The target is TsaE from Candidatus Lloydbacteria, a protein involved in making the tRNA modification threonylcarbamoyladenosine. The site lies on a set of strands and the helical and loop residues beside them. The binder is a 118-residue nanobody, numbered sequentially along its chain. All structures and binding outcomes here come from computation, not measurement.

Target sequence: MKDLAPHHESASVVALYGDLGSGKTTFVQAVAKALGVRATIISPTFVLERAYTLKDQPFARLLHIDCYRIEKSDEMCALNWDEKIRNPKNIIFVEWAERIEDTLPPNTVRIYFEHVDETMRRIAVKTPMTKNRNF

Starting nanobody: QVQLVESGGGLVQAGGSLRLSCAASRSDVNIHVMGWYRQAPGKQRELVADIYRRGTTDYADSVKGRFTIARDNAKNTAYLQMNSLKPEDTAVYYCNAILLSGSVRILWGQGTQVTVSS

Structure prediction before any mutation:
Amino acid sequence: MKDLAPHHESASVVALYGDLGSGKTTFVQAVAKALGVRATIISPTFVLERAYTLKDQPFARLLHIDCYRIEKSDEMCALNWDEKIRNPKNIIFVEWAERIEDTLPPNTVRIYFEHVDETMRRIAVKTPMTKNRNF
Amino acid sequence: QVQLVESGGGLVQAGGSLRLSCAASRSDVNIHVMGWYRQAPGKQRELVADIYRRGTTDYADSVKGRFTIARDNAKNTAYLQMNSLKPEDTAVYYCNAILLSGSVRILWGQGTQVTVSS
């Protein structure tokens, strides 16, 4: 996993795509551990969101969101999604992000947990295109 | 298996236009995102444009305002309208698609040459 740095004016959003058992939650557990979260990270599928306070890190909060049960993207208003994605102190992991694709900010990093064959899994990372003004 | 069938491309004068097409071989699969990457000789492959199933698009800065991507979800086909072409747009253009049906699968087309003469 590449190191993620805070943006100046927005959260760092990481969208995770893959089927059940593909490694999405395991990936979030690994990143959370690297960021000093000692609590057991469990998928928030039934509660939609779990938040973890970070200490001595560039981010103040890790948000773990599972959109498996979301049917329409405007349901994200109940989570104050707009406020969460505008807060640069947040790093946000979204499982089943295809359910809310139209709400994801432009700076979203997308991670695809590819099933290559019976013995091989692969992670493909799609990063936002840089807005390099006239280089 | 699902394959990407590309068409379009060719030789065009600067200022001209081309339209690329990329069709999935099956229409009954969920294609999360479709788009094009391009690779010029001696350069790394770069994303040109992509379009998500619900219509969100992303464009490289170098093509904004000149290229337009669209998709027909019923046919699982994407189109890249390339206007105001420049010699620096010369490259092999590769269709790319990511499927989320069942497990995640990433597909690439065979590549289509676009050559823009000055």
């Amino acid at each position: 996993m590449k190191d993620l740095a805070p943006h100046h004016e927005s959260a760092s959003v990481v969208a995770l795509y893959g089927d059940l058992g593909s490694g999405k939650t395991t990936f979030v557990q690994a990143v959370a551990k690297a960021l000093g979260v000692r609590a057991t990270i469990i998928s928030p599928t039934f509660v939609l969101e779990r938040a973890y306070t970070l200490k001595d890190q560039p981010f103040a909060r890790l948000l773990h969101i599972d959109c498996y049960r979301i049917e329409k993207s405007d349901e994200m208003c109940a989570l104050n999604w707009d406020e969460k994605i505008r807060n640069p102190k947040n790093i946000i992991f979204v499982e089943w992000a295809e359910r809310i694709e139209d709400t994801l900010p432009p700076n979203t990093v997308r991670i695809y947990f590819e099933h290559v064959d019976e013995t091989m899994r692969r992670i493909a990372v799609k990063t936002p295109m840089t807005k390099n003004r006239n280089f | 298996q699902v394959q990407l069938v590309e068409s379009g491309g060719g030789l065009v004068q600067a200022g001209g236009s081309l339209r690329l097409s990329c069709a999935a071989s099956r229409s009954d699969v969920n294609i999360h995102v479709m788009g094009w990457y391009r690779q010029a000789p001696g350069k790394q492959r770069e994303l040109v444009a992509d379009i998500y199933r619900r219509g969100t698009t992303d464009y490289a800065d170098s093509v904004k305002g000149r290229f337009t991507i669209a998709r027909d979800n019923a046919k699982n086909t994407a189109y890249l309208q390339m206007n105001s072409l420049k010699p620096e747009d010369t490259a092999v253009y590769y269709c790319n698609a990511i499927l989320l049906s069942g497990s995640v699968r990433i597909l690439w087309g065979q590549g289509t040459q676009v050559t823009v003469s000055s």

Mutations always refer to the nanobody, and each candidate is built on and compared with the working design, the best so far.

The first candidate is D50G+Y59L+G102N. D50 in CDR2 forms a salt bridge with target K126, while Y59 and G102 only graze target M129 and D19. The combination is predicted to be highly damaging, and no reliable complex emerges. Losing the acid that pairs with the lysine is a plausible cause.

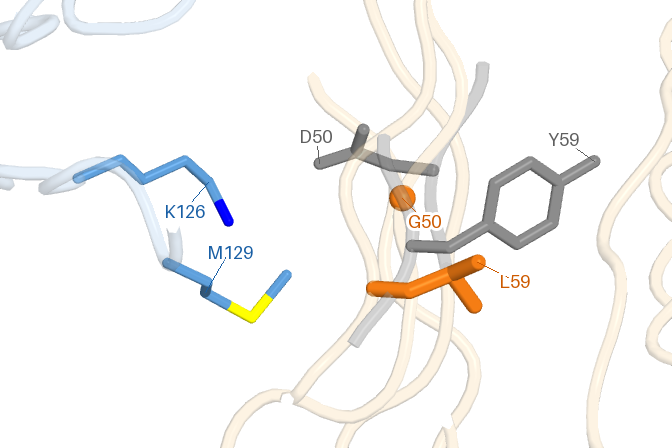
D50G and Y59L with target K126 and M129; in close-ups, old side chains are gray, new ones orange and target residues blue. Here and below, any dashes link polar atoms that lie close in one sampled model; only those that persist from model to model count as bonds in the text.

Y52T+I106M alters a CDR2 tyrosine lying against target R110 and a CDR3 isoleucine lying against target E114. This pair is predicted to be very harmful, leaving the binding mode uncertain. Threonine may be too short to cover the arginine, though the methionine could also be responsible.

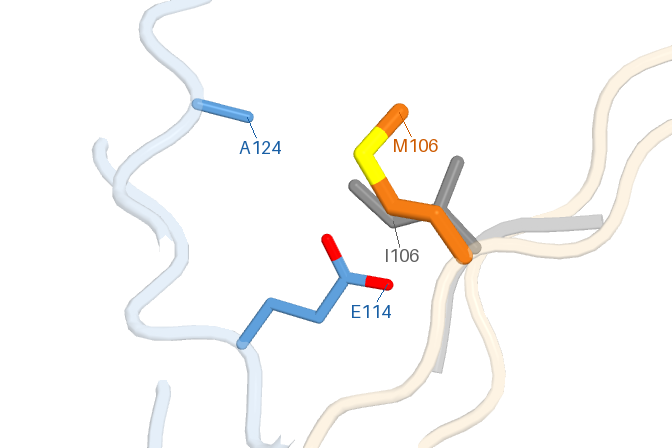
I106M with target E114 and A124.

D50Y+I98L replaces the partner of target K126 and a CDR3 residue resting on target Y112. The change is predicted to be severely damaging, with no dependable placement of the nanobody. Leucine is a conservative substitute, so suspicion falls on the bulky, uncharged tyrosine.

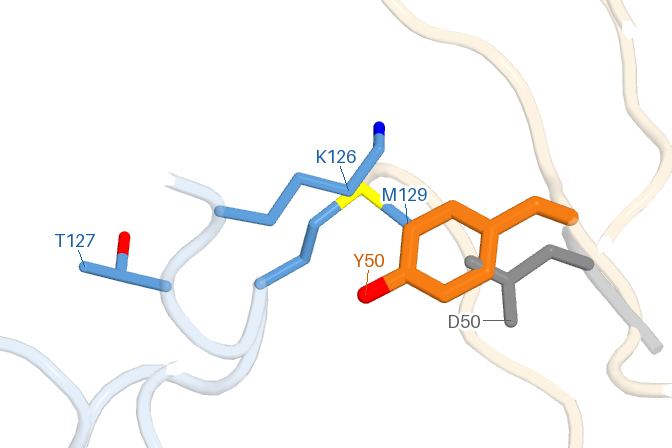
D50Y with target K126, T127 and M129.

In H32S+I106R, the original CDR1 histidine touches target Y17 and hydrogen-bonds to target Y112, and I106 meets target E114. The pair is predicted to be tolerated, with no clear gain, and the working design stays. S32 keeps the hydrogen bond but loses Y17. R106 forms a salt bridge with E114, but its charge sits near target R122 and K126, which may cancel the benefit.

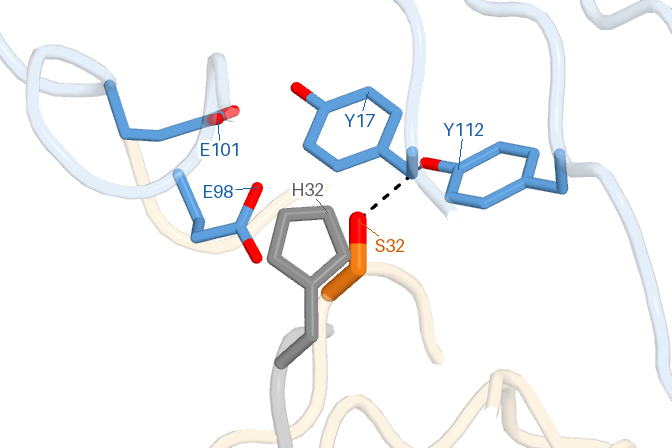
H32S with target Y17, E98, E101 and Y112.

T56L+I98N+R105S changes T56 in CDR2, which has no steady contact, I98 on target Y112, and R105 in CDR3, which brushes target E114 and H115. The trio is predicted to be advantageous and becomes the working design. L56 skims target P106 and R110, N98 stays on Y112, and S105 grazes E114. Elsewhere, nanobody H32 gains a hydrogen bond to target E101 and D50 packs against target K126, while R54 loses its salt bridge to target D102. The nanobody may be seated better, but no single mutation can be credited.

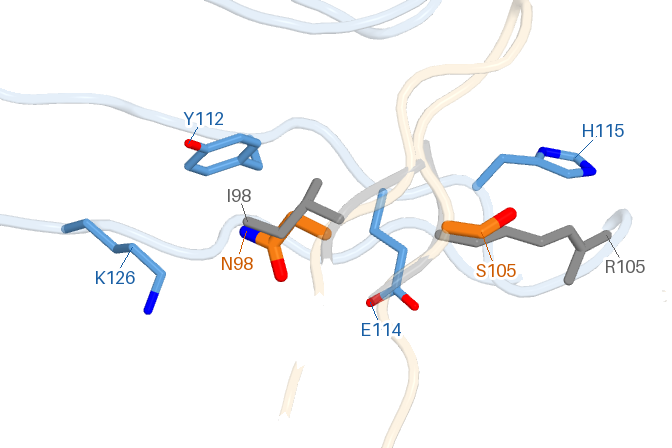
I98N and R105S with target Y112, E114, H115 and K126.

Next comes D50I+R54F+G102P. D50 pairs with target K126, R54 in CDR2 lies against target E101 and D102, and G102 is just within reach of target D19. Together the mutations are predicted to be very harmful, and the complex cannot be modelled with confidence. Isoleucine cannot balance the lysine's charge, and proline may also distort CDR3.

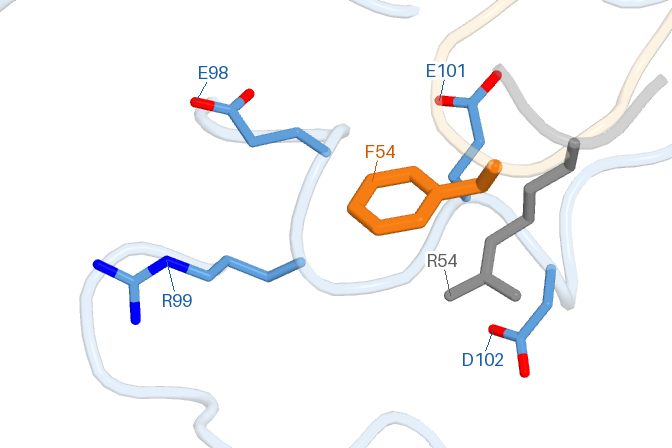
R54F with target E98, R99, E101 and D102.

Y59F+G102K involves two peripheral residues, in light contact with target M129 and D19 respectively. It is predicted to be helpful, and both mutations enter the working design. The new side chains remain marginal, but nanobody V33 now meets target Y112, V104 meets target G18, and N96 hydrogen-bonds to target K126. Any benefit seems indirect.

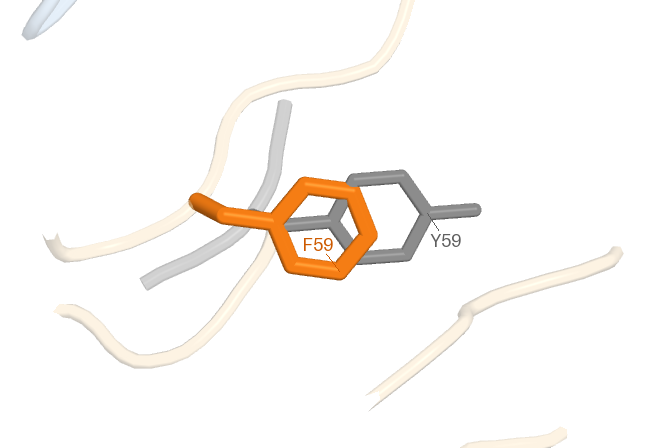
Y59F, with no target residue close enough to be drawn.

G55L+L56I changes neighbours in CDR2: G55 has no lasting contact, and L56 skims target R110. The pair is predicted to be damaging. L55 finds no partner, I56 grazes target E101 and D102, and the contacts just gained by nanobody V33, N96 and V104 disappear, although V104 makes a backbone hydrogen bond to target H115. The loop may need glycine's flexibility at 55.

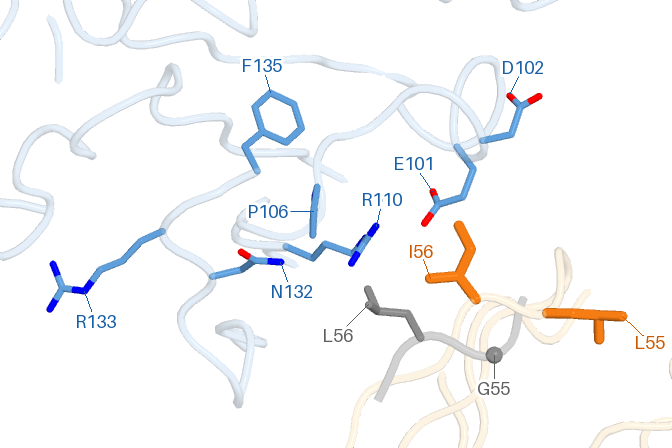
L56I and G55L with nearby target residues, including E101, D102, P106 and R110.

H32I+D50W+I106V changes three well-connected residues. H32 hydrogen-bonds to target E101 and Y112, and D50 pairs with target K126. I106 by now lies across target Y112, E114 and R122 to A124, with backbone hydrogen bonds to E114 and R122. The set is predicted to be highly damaging and gives no credible binding mode. Neither I32 nor W50 can reproduce the polar interactions of the residue it replaces, a likely reason.

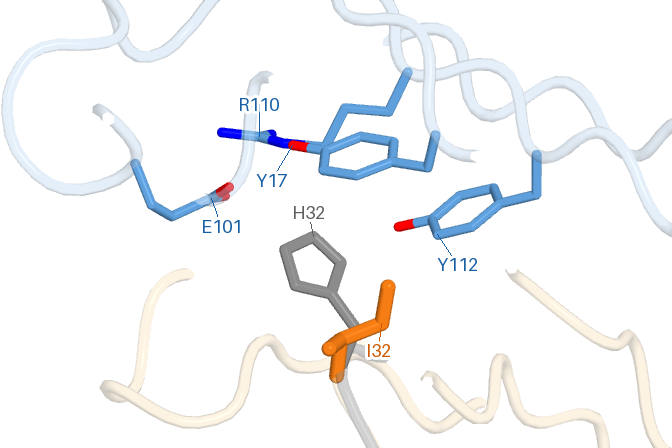
H32I, laid onto the earlier design's pose, with target Y17, E101, R110 and Y112.

R54N+K102G shortens the arginine lying against target E101 and D102 and restores the glycine at the edge of target D19. This is predicted to be advantageous, and the working design takes both mutations. N54 only brushes E101, G102 still grazes D19, and nanobody K64 loses a hydrogen bond to target T130. The contacts do not explain the gain, but neither positive charge appears necessary.

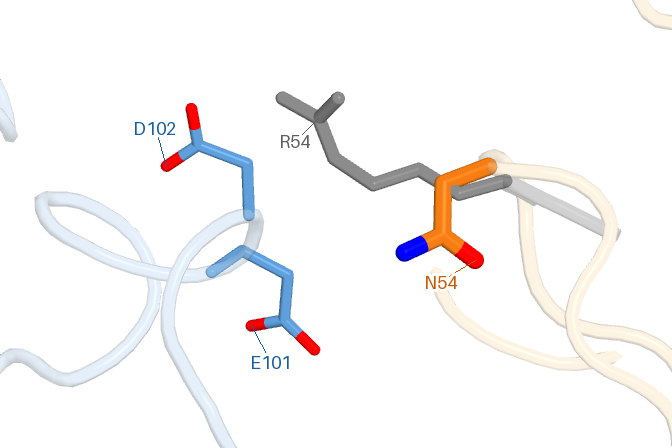
R54N with target E101 and D102.

In N54H+G102N+I106Y, the first two positions lightly touch target E101 and D19, while I106 sits against target E114 and R122 to A124. The candidate is predicted to be very harmful, with no trustworthy complex. A tyrosine ring may not fit against these strands, though G102N, also present in the first candidate, cannot be cleared.

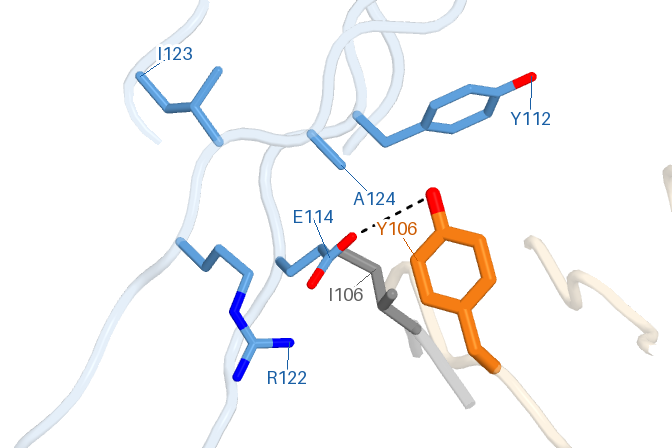
I106Y with target Y112, E114 and R122 to A124.

D50Y+S105R exchanges the acid at target K126 and a serine that grazes target E114. The result is predicted to be severely damaging, and the nanobody's position becomes uncertain. The starting design docks with R105 in place, which points to D50Y and the lost salt bridge.

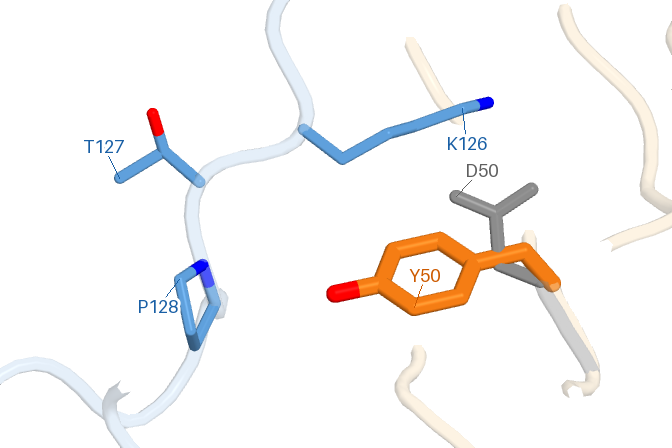
D50Y, laid onto the earlier design's pose, with target K126, T127 and P128.

D58S+G102K+I106F changes D58 in CDR2, which rests on target P128 and M129 and hydrogen-bonds to the M129 backbone. It also changes G102 beside target D19 and I106 on the strands bearing target E114 and R122. The mutations are predicted to be very harmful, yielding no convincing complex. An earlier working design accommodates K102, so the shortened residue at 58 or the ring at 106 is the likelier cause.

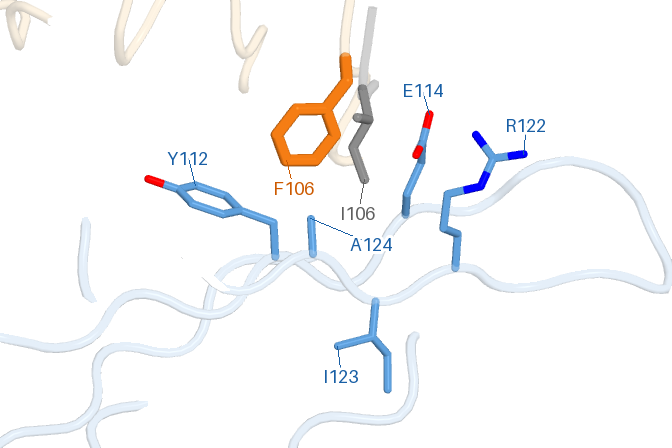
I106F with target Y112, E114 and R122 to A124.

N98M+I106V alters the asparagine on target Y112 and the isoleucine spanning target E114 and R122 to A124. This pair is predicted to be harmful. M98 reaches target K126 as well as Y112, but V106 keeps only its packing and backbone hydrogen bond with E114, and nanobody V33 leaves Y112. Valine may be too short to span both strands, or methionine may displace V33.

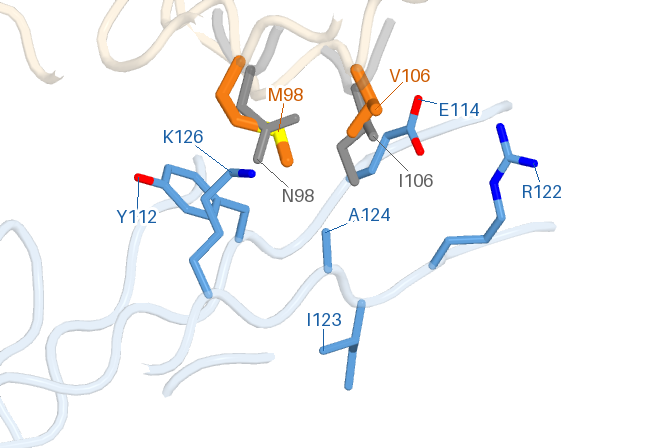
I106V and N98M with target Y112, E114, R122 to A124 and K126.

L56F+V104I enlarges L56, which skims target R110, and V104 in CDR3, which nestles against target Y17 and Y112 to E114. The enlargement is predicted to be damaging. F56 only brushes target P106 and R110, I104 trades Y112 for target G18, and nanobody S103 gains a hydrogen bond to target D19. The extra bulk may nudge CDR3 off Y112.

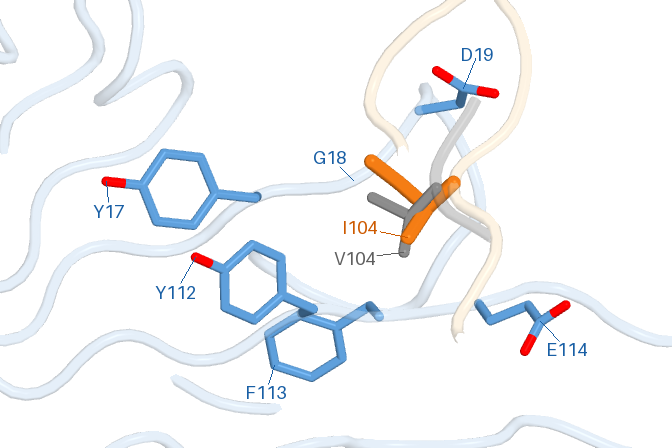
V104I with target Y17, G18, D19 and Y112 to E114.

The best design overall is the one reached with R54N+K102G, which differs from the start by R54N+T56L+Y59F+I98N+R105S. It is predicted to bind far better than the starting nanobody, with moderate confidence in the modelled interface.

Final nanobody: QVQLVESGGGLVQAGGSLRLSCAASRSDVNIHVMGWYRQAPGKQRELVADIYRNGLTDFADSVKGRFTIARDNAKNTAYLQMNSLKPEDTAVYYCNANLLSGSVSILWGQGTQVTVSS

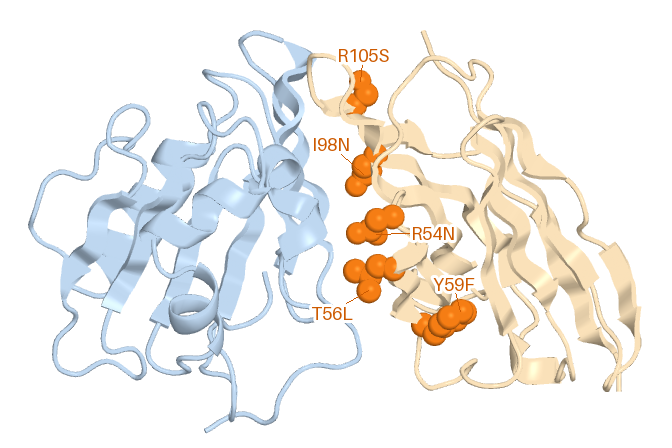
The whole final complex, with the target pale blue, the nanobody pale orange and side chains that differ from the start as orange spheres.

The predictions favor a binder that surrounds target K126 with polar partners: an acid at nanobody position 50, backed by hydrogen bonds from Y37 and N96. Every candidate lacking D50 is predicted to be far worse, although each carries other mutations too. Target Y112 is the other hub, covered by nanobody H32, V33, N98, L100 and V104. Position 32 appears to suit a hydrogen-bonding side chain, and 104 a compact hydrophobic one.

At nanobody position 106, the predictions favor isoleucine, which spans the strands bearing target E114 and R122; arginine is tolerated in one pairing. Nanobody Y52 on target R110 and D58 at target M129 are also worth keeping. The predicted gains come mostly with changes at the rim, which leave these anchors in place. Aromatic rings at 50 or 106, and added bulk at 55 or 104, appear only in candidates predicted to be worse and are best avoided.